# Side-chain changes in a minibinder against a PVC group transcriptional repressor

Our target was a transcriptional repressor from the PVC group.

Target sequence: MLPALSPAETEIVRLVWQLESATVQEICDALPKDRDIAYATVQTLLRRLERKGYVRHKASGKAHVFTAAVKREKVIKQTVLEFVERLFGGDPVPLLLHLADSSDLNPEDVKRLKKSIQDKAE

Starting binder sequence: SLSAEERAALAAARLREDLRYLRQLAEDGYDSDDEDVAAMSRRLLAGFRSGFFRGLVRRVGRPDPDAQ

Structure prediction before any mutation:
Amino acid sequence: MLPALSPAETEIVRLVWQLESATVQEICDALPKDRDIAYATVQTLLRRLERKGYVRHKASGKAHVFTAAVKREKVIKQTVLEFVERLFGGDPVPLLLHLADSSDLNPEDVKRLKKSIQDKAE
Amino acid sequence: SLSAEERAALAAARLREDLRYLRQLAEDGYDSDDEDVAAMSRRLLAGFRSGFFRGLVRRVGRPDPDAQ
């Protein structure tokens, strides 16, 4: 199982999927202009993604070209399940049922969710 | 240390950020050839469009959620 992604890491890996292959500069150019992210920060995020197993690189001339090391679908499935696990204590069924039935969560699920999120914020 | 209101606001902010990246992933997966990924992604996106997640963030952000 691959390590979890931060929001910043998710933003970068999504660009690698979109571009199929990309240098650091190409990723920087593809970021929205209101995202003020330095070139060195994108490099750091790509190194983290590579260490976590999400991307790999090859040299192409003078630059490193990054590509996805895992299928996008695997990452989506794993990340959704991990997100549900954090929110509902490892049982995704209540969330899936609420989404399927458009039902609200009961008060005990909301209390459990609040405590889980508050404990991680500390 | 932090008041109950401050803790709830931080939890809501943390949840909002987690949901942002979840939506991005669901947008990537809604038309996947993997039927499980596509179905899951479409249901998540429906939850975002319906306001289900916005309501969840609001409930987490309150010390005493309104059940009405």

Every structure and outcome here is a computed prediction, and none has been measured in an experiment.

## 1. L19M, F53I, L56M and P63V

With L19M, F53I, L56M and P63V, predicted binding weakened. In the starting binder, L19 on helix 1 lay against target F83. On helix 3, F53 met target L99 and L56 met target L105 and L113, while loop residue P63 grazed target K114.

The variant could not be placed reliably on the target. All four replacements were hydrophobic, which suggests that shape mattered too, though we cannot blame any one of them. The start remained the running best.

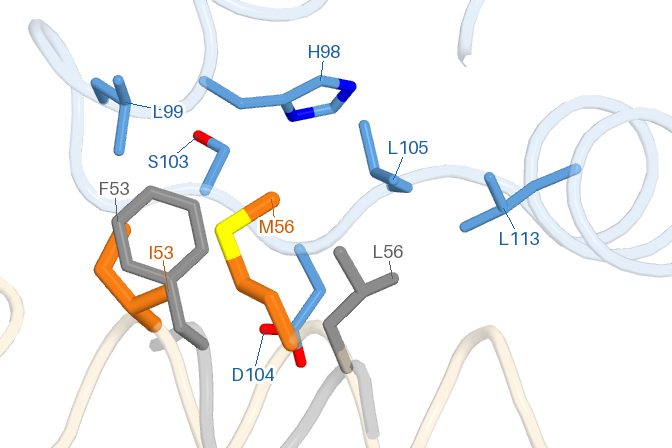
L56M and F53I laid onto the earlier pose near target L99, L105 and L113, with old side chains gray, new ones orange and target residues blue. These views use one predicted model apiece and draw its polar contacts as dashes; some don't hold up in repeat predictions, and the text doesn't count them.

## 2. M40I

The modelled grip of the M40I variant on the target neither tightened nor loosened appreciably. Binder M40, on helix 2, had rested against target K77 and V80. Isoleucine is shorter and branched but still hydrophobic, so it may have served a similar purpose, although the variant's pose was uncertain. Methionine stayed.

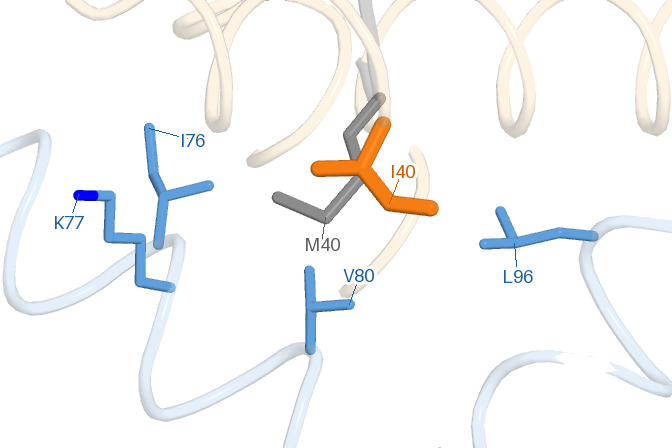
M40I beside target I76, K77 and V80.

## 3. V60E

Let's talk about V60E. It was predicted to hurt binding to the target. Binder V60, on helix 3, had touched target L113 and K114. You might imagine glutamate pairing with that lysine, but no dependable pose emerged to support the idea. Perhaps a charge beside the leucine cost too much. The change was dropped.

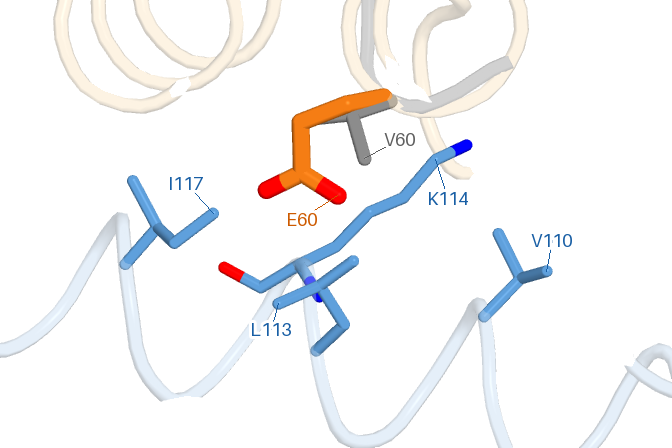
V60E laid onto the earlier pose near target V110, L113 and K114.

## 4. R7E, R14K, L25K and R59D

Together, R7E, R14K, L25K and R59D left the binder's predicted hold looser than that of the running best. On binder helix 1, R7 had brushed target Q118, R14 had met target I117, and L25 had nestled among target T10, W17, I76 and T79. On helix 3, R59 had touched target V110 and hydrogen-bonded to the backbone of target L105.

Putting lysine into the largely nonpolar surroundings of binder L25 was a plausible cost. With four changes and an unresolved pose, however, that remains an inference. None was kept.

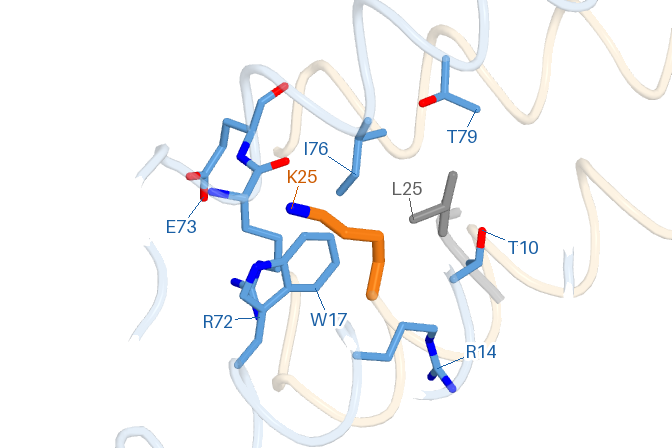
L25K laid onto the earlier pose among target T10, W17, I76 and T79.

## 5. G29S

In silico, G29S lowered the expected affinity for the target. Binder G29 sat at the end of helix 1, just within reach of target I76. Glycine allows backbone shapes that other residues resist, which may have mattered here, but the variant's placement was unclear and the contacts offered no explanation. Glycine stayed.

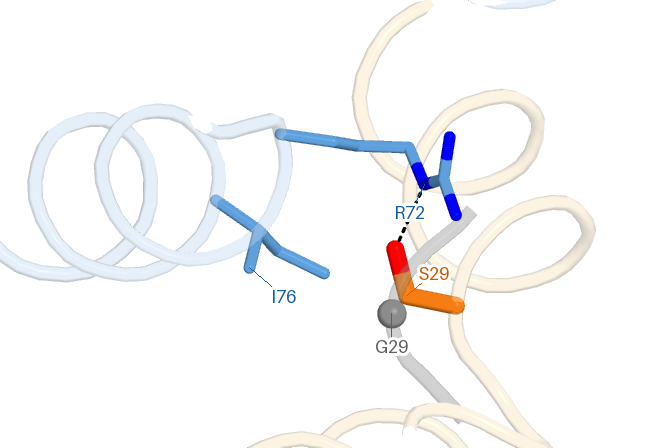
G29S near target R72 and I76.

## 6. R14N, Y21F, M40E and F53I

Against the running best, the combination of R14N, Y21F, M40E and F53I likely lost on predicted binding. Binder R14 had contacted target I117, and binder Y21 had lain against target P7, T10 and T79. The other two changes put a charge where the binder met target K77 and V80, and removed the ring facing target L99. Without a trustworthy pose, the cause stayed open, and the set was discarded.

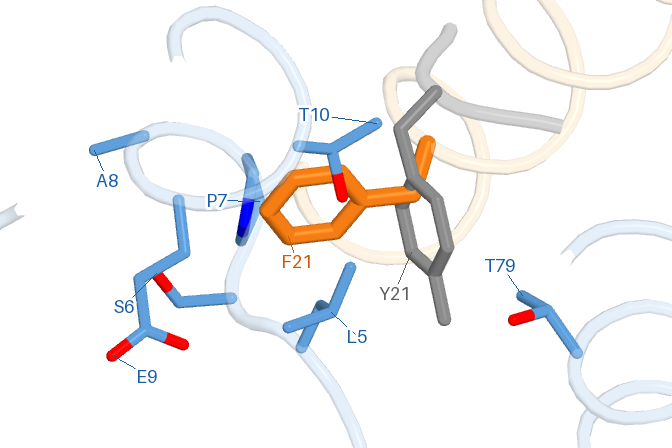
Y21F laid onto the earlier pose near target P7, T10 and T79.

## 7. F53Y

With F53Y, computed binding weakened. Binder F53 had leaned on target L99, and tyrosine added only a hydroxyl to that ring. A hydroxyl is costly to bury without a hydrogen-bond partner, which could explain the loss, though the new contacts could not be established. Phenylalanine stayed.

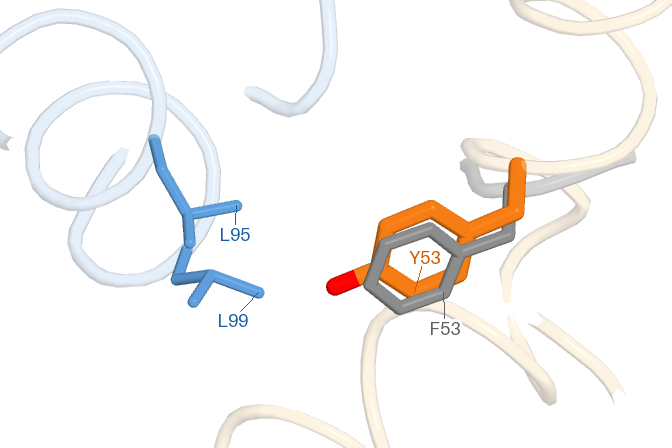
F53Y beside target L95 and L99.

## 8. L22Y

The predicted grip of the L22Y variant on the target loosened. Binder L22, on helix 1, had fitted against target V80 and F83. The variant had no well-defined pose, but tyrosine may have been too large or too polar for that hydrophobic patch. Leucine was retained.

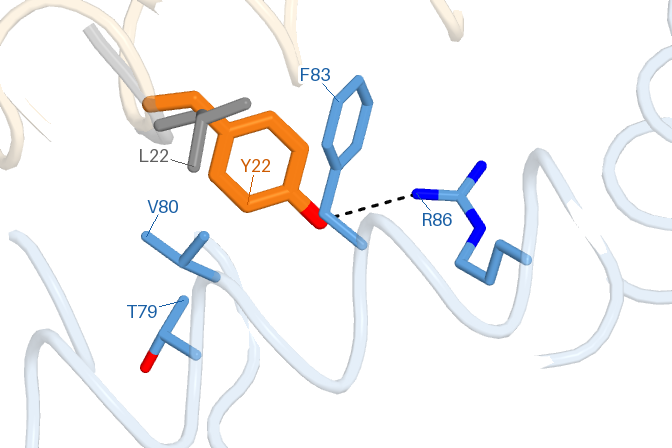
L22Y beside target V80 and F83.

## 9. P65Q

Let's talk about P65Q. It made little difference to predicted binding. Binder P65, in the tail, had no consistent target contact, and glutamine only skimmed target K114. Elsewhere, the salt bridge to target K77 passed from binder D34 to D36, while D34 picked up target E73. These exchanges may have balanced out, and the start remained the running best.

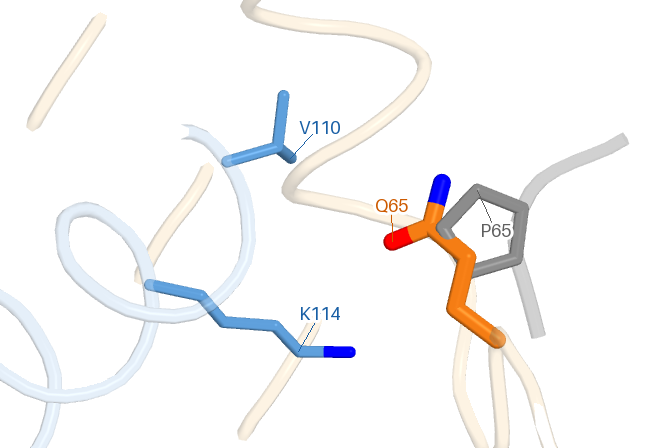
P65Q near target V110 and K114, with the old binder laid onto the new pose.

## 10. R43I

R43I left the binder's modelled hold on the target far tighter than that of the running best. On binder helix 2, R43 had made only glancing contact with target A100. Isoleucine settled against target L95, D109, V110 and L113. That mostly hydrophobic surface presumably suited a compact nonpolar side chain better than a long, charged one.

Notice that the pose also shifted. Binder E35 gained a salt bridge with target R112, and binder D34 met target E73. Binder R14 and L15 let go of target I117, and binder Y21 left target T10. R43I was carried forward as the running best.

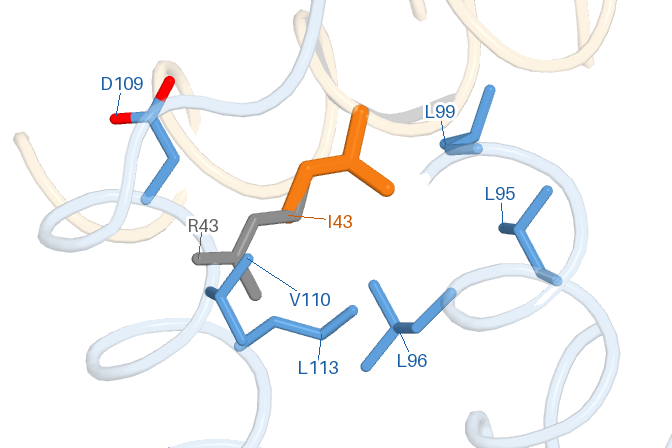
R43I among target L95, D109, V110 and L113, with the old binder laid onto the new pose.

## 11. F52Y

In silico, F52Y left the expected affinity about the same. In the shifted pose, binder F52 on helix 3 lay against target F88, P94, L95 and H98. Tyrosine kept those partners, although binder I43 lost target L95. Apparently this site had room for a hydroxyl but offered no reward for it. The change was not kept.

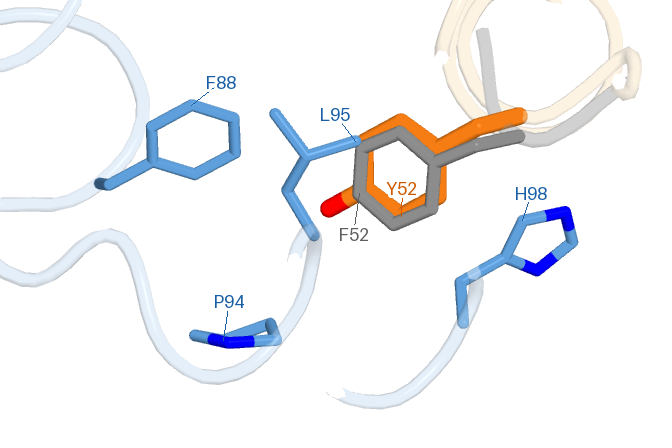
F52Y against target F88, P94, L95 and H98.

## 12. V37M

Against the running best, V37M was predicted to lose heavily on binding. Binder V37, early in helix 2, had sat against target E73, I76 and K77, and methionine kept only E73 and I76. Other contacts rearranged: binder L25 traded target R14 for I76, and binder M40 reached target L113. The longer side chain may have disturbed a close fit between helices. Valine stayed.

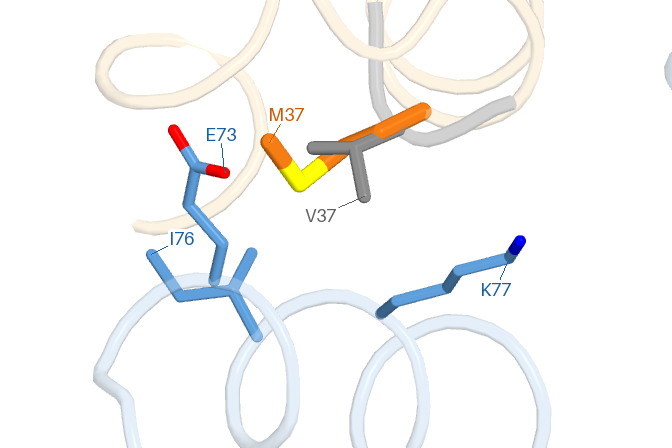
V37M beside target E73, I76 and K77.

## 13. D18K, L19P, L22K and D34F

With D18K, L19P, L22K and D34F, predicted binding weakened sharply. Binder D18 on helix 1 and D34 in the following loop had formed salt bridges with target R86 and K77, respectively. Binder L19 had grazed target L87, and binder L22 had covered target V80 and F83.

No reliable pose emerged, and there were several suspects. Both acidic partners were gone, lysines could have faced an arginine and a hydrophobic patch, and proline could have broken helix 1. All four changes were dropped.

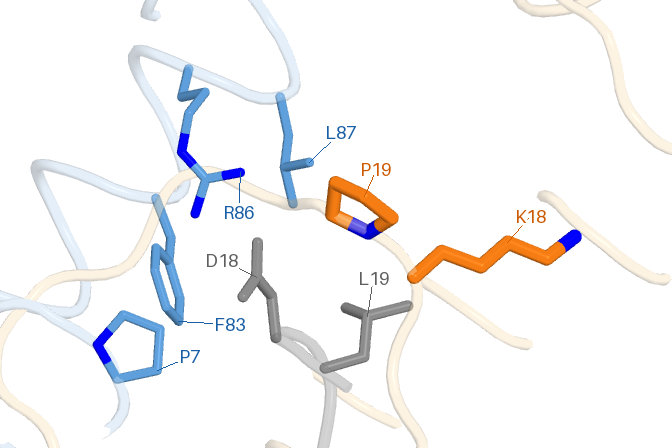
D18K and L19P laid onto the earlier pose near target F83, R86 and L87.

## 14. F52M

The computed grip of the F52M variant stayed about level. Methionine kept target L95 and H98 but gave up F88 and P94. Binder S50 lost a hydrogen bond to target H98, while binder F53 gained target F83 and binder L25 gained target I76. The gains may have offset the losses, so a ring seemed dispensable at position 52. The running best was unchanged.

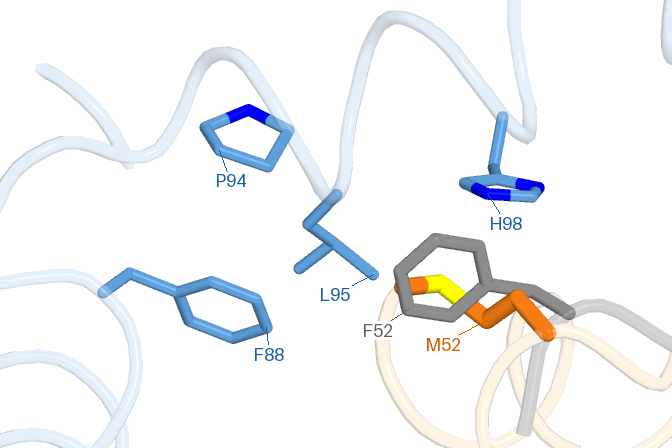
F52M near target F88, P94, L95 and H98.

## 15. M40W

Let's talk about M40W. It was predicted to hurt binding badly. Binder M40 had lain against target K77, V80 and L81. Tryptophan kept V80 but otherwise reached toward target V84, P92 and L113. Since isoleucine had been tolerated here, albeit before the pose shifted, the large rigid ring was probably the difficulty. New contacts need not mean a better fit, and methionine stayed.

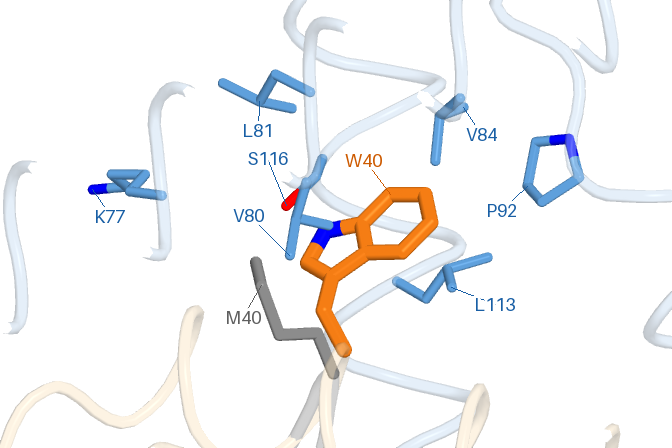
M40W among target K77, V80, L81, V84, P92 and L113.

## 16. E35I

E35I left the binder's predicted hold much as it was. Binder E35, on helix 2, had both lain along target R112 and formed a salt bridge with it. Isoleucine preserved only the packing, while binder Y21 and L25 gained target T10 and I76, respectively. The salt bridge may have been worth little, as often happens when water competes for the charges. Glutamate remained.

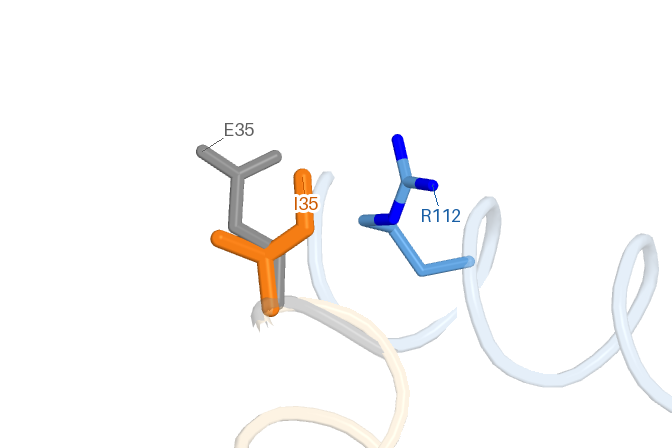
E35I beside target R112.

## 17. V37W

In silico, V37W greatly lowered the expected affinity. Like methionine at this binder position, tryptophan touched target E73 and I76 but lost K77, and binder M40 again reached target L113. Two quite different large side chains had now fared alike, which suggests that space was limited. Valine was kept.

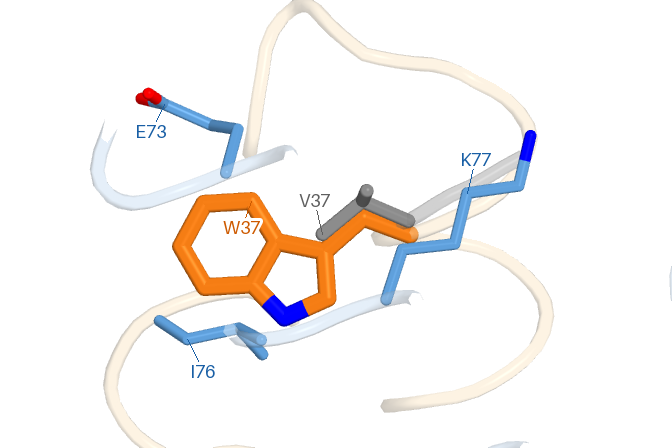
V37W beside target E73, I76 and K77.

## 18. L44M

Against the running best, L44M likely won on predicted binding. At this position on binder helix 2, leucine and methionine both touched target V80. The differences lay elsewhere: binder E17 gained target P7, binder Y21 moved from target P7 and E11 to T10 and T79, and binder I43 lost target L95.

Methionine's flexibility may have let the helices settle more comfortably, but the local contacts did not explain the gain. L44M joined R43I in the running best.

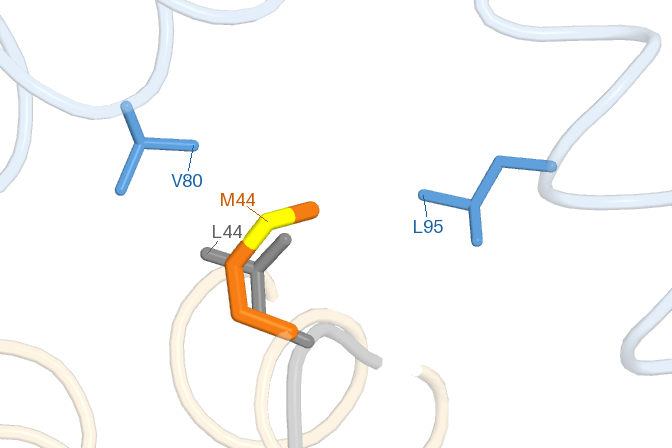
L44M near target V80 and L95.

## 19. D18W, Y21V, D28M and D36E

With D18W, Y21V, D28M and D36E, predicted binding improved. On binder helix 1, position 18 exchanged a salt bridge with target R86 for packing against target E82, F83, R86 and L87. Position 21 moved from target T10 and T79 to L5, S6 and P7. Position 28 gave up a salt bridge with target R14 and a backbone hydrogen bond to target R72, and instead lay against both arginines and target W17.

On helix 2, binder D36 had paired with target R112, whereas the longer glutamate formed a salt bridge with target K77 and a hydrogen bond to target S116. Binder Q24 also gained a hydrogen bond to the backbone of target P7, while binder V37 lost target K77.

Broader packing may have outweighed the lost charge pairs, but no single change can take the credit. All four were carried forward.

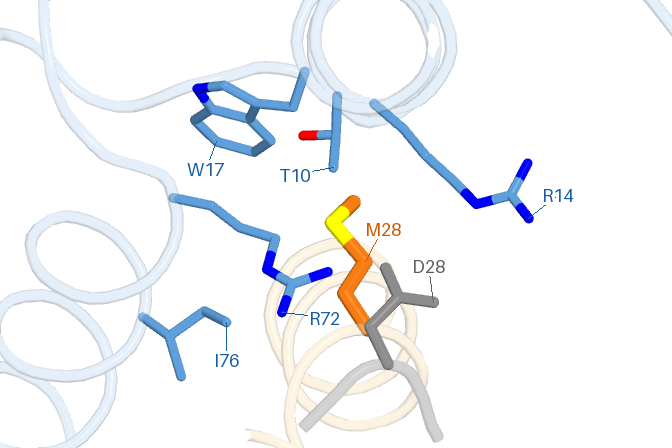
D28M beside target R14, W17 and R72.

## What this target wants from a binder

The best design overall carried D18W, Y21V, D28M, D36E, R43I and L44M, and its predicted binding was far better than that of the start.

Final binder sequence: SLSAEERAALAAARLREWLRVLRQLAEMGYDSDDEEVAAMSRIMLAGFRSGFFRGLVRRVGRPDPDAQ

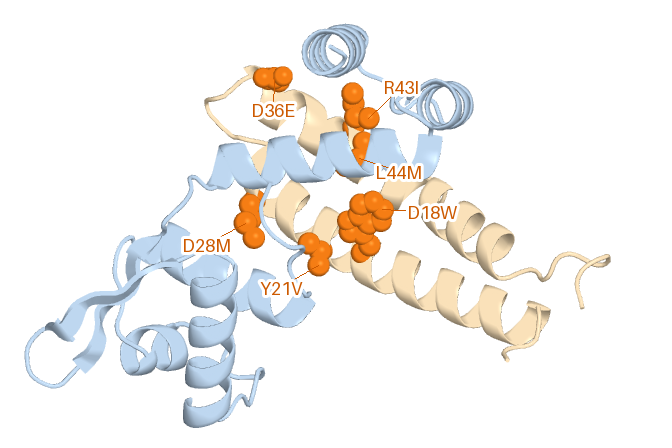
The final complex, with the target pale blue, the binder pale orange and side chains that differ from the start as orange spheres.

So what should we take away? The predictions favored a hydrophobic face on binder helices 1 and 2. The clearest preference was for isoleucine over arginine at 43, against target V110 and L113. Around target I76, V80 and F83, the favored binder had leucines at 22 and 25, a small valine at 37, and flexible methionines at 40 and 44. On helix 3, position 53 did best as phenylalanine, while 52 also accepted tyrosine or methionine.

As a group, the predictions also favored a broad aromatic at binder position 18, valine at 21, methionine at 28 and glutamate at 36. Binder E35, R42 and R49 added salt bridges to target R112, D109 and D104, respectively, although the first appeared dispensable.

The predictions argued most strongly against extra bulk at binder position 37 and tryptophan at 40. In the starting pose, they also disfavored tyrosine at 22 or 53, serine at 29 and glutamate at 60. Charges at 22, 25 or 40 and proline within helix 1 looked worth avoiding too, though that evidence came only from combined changes.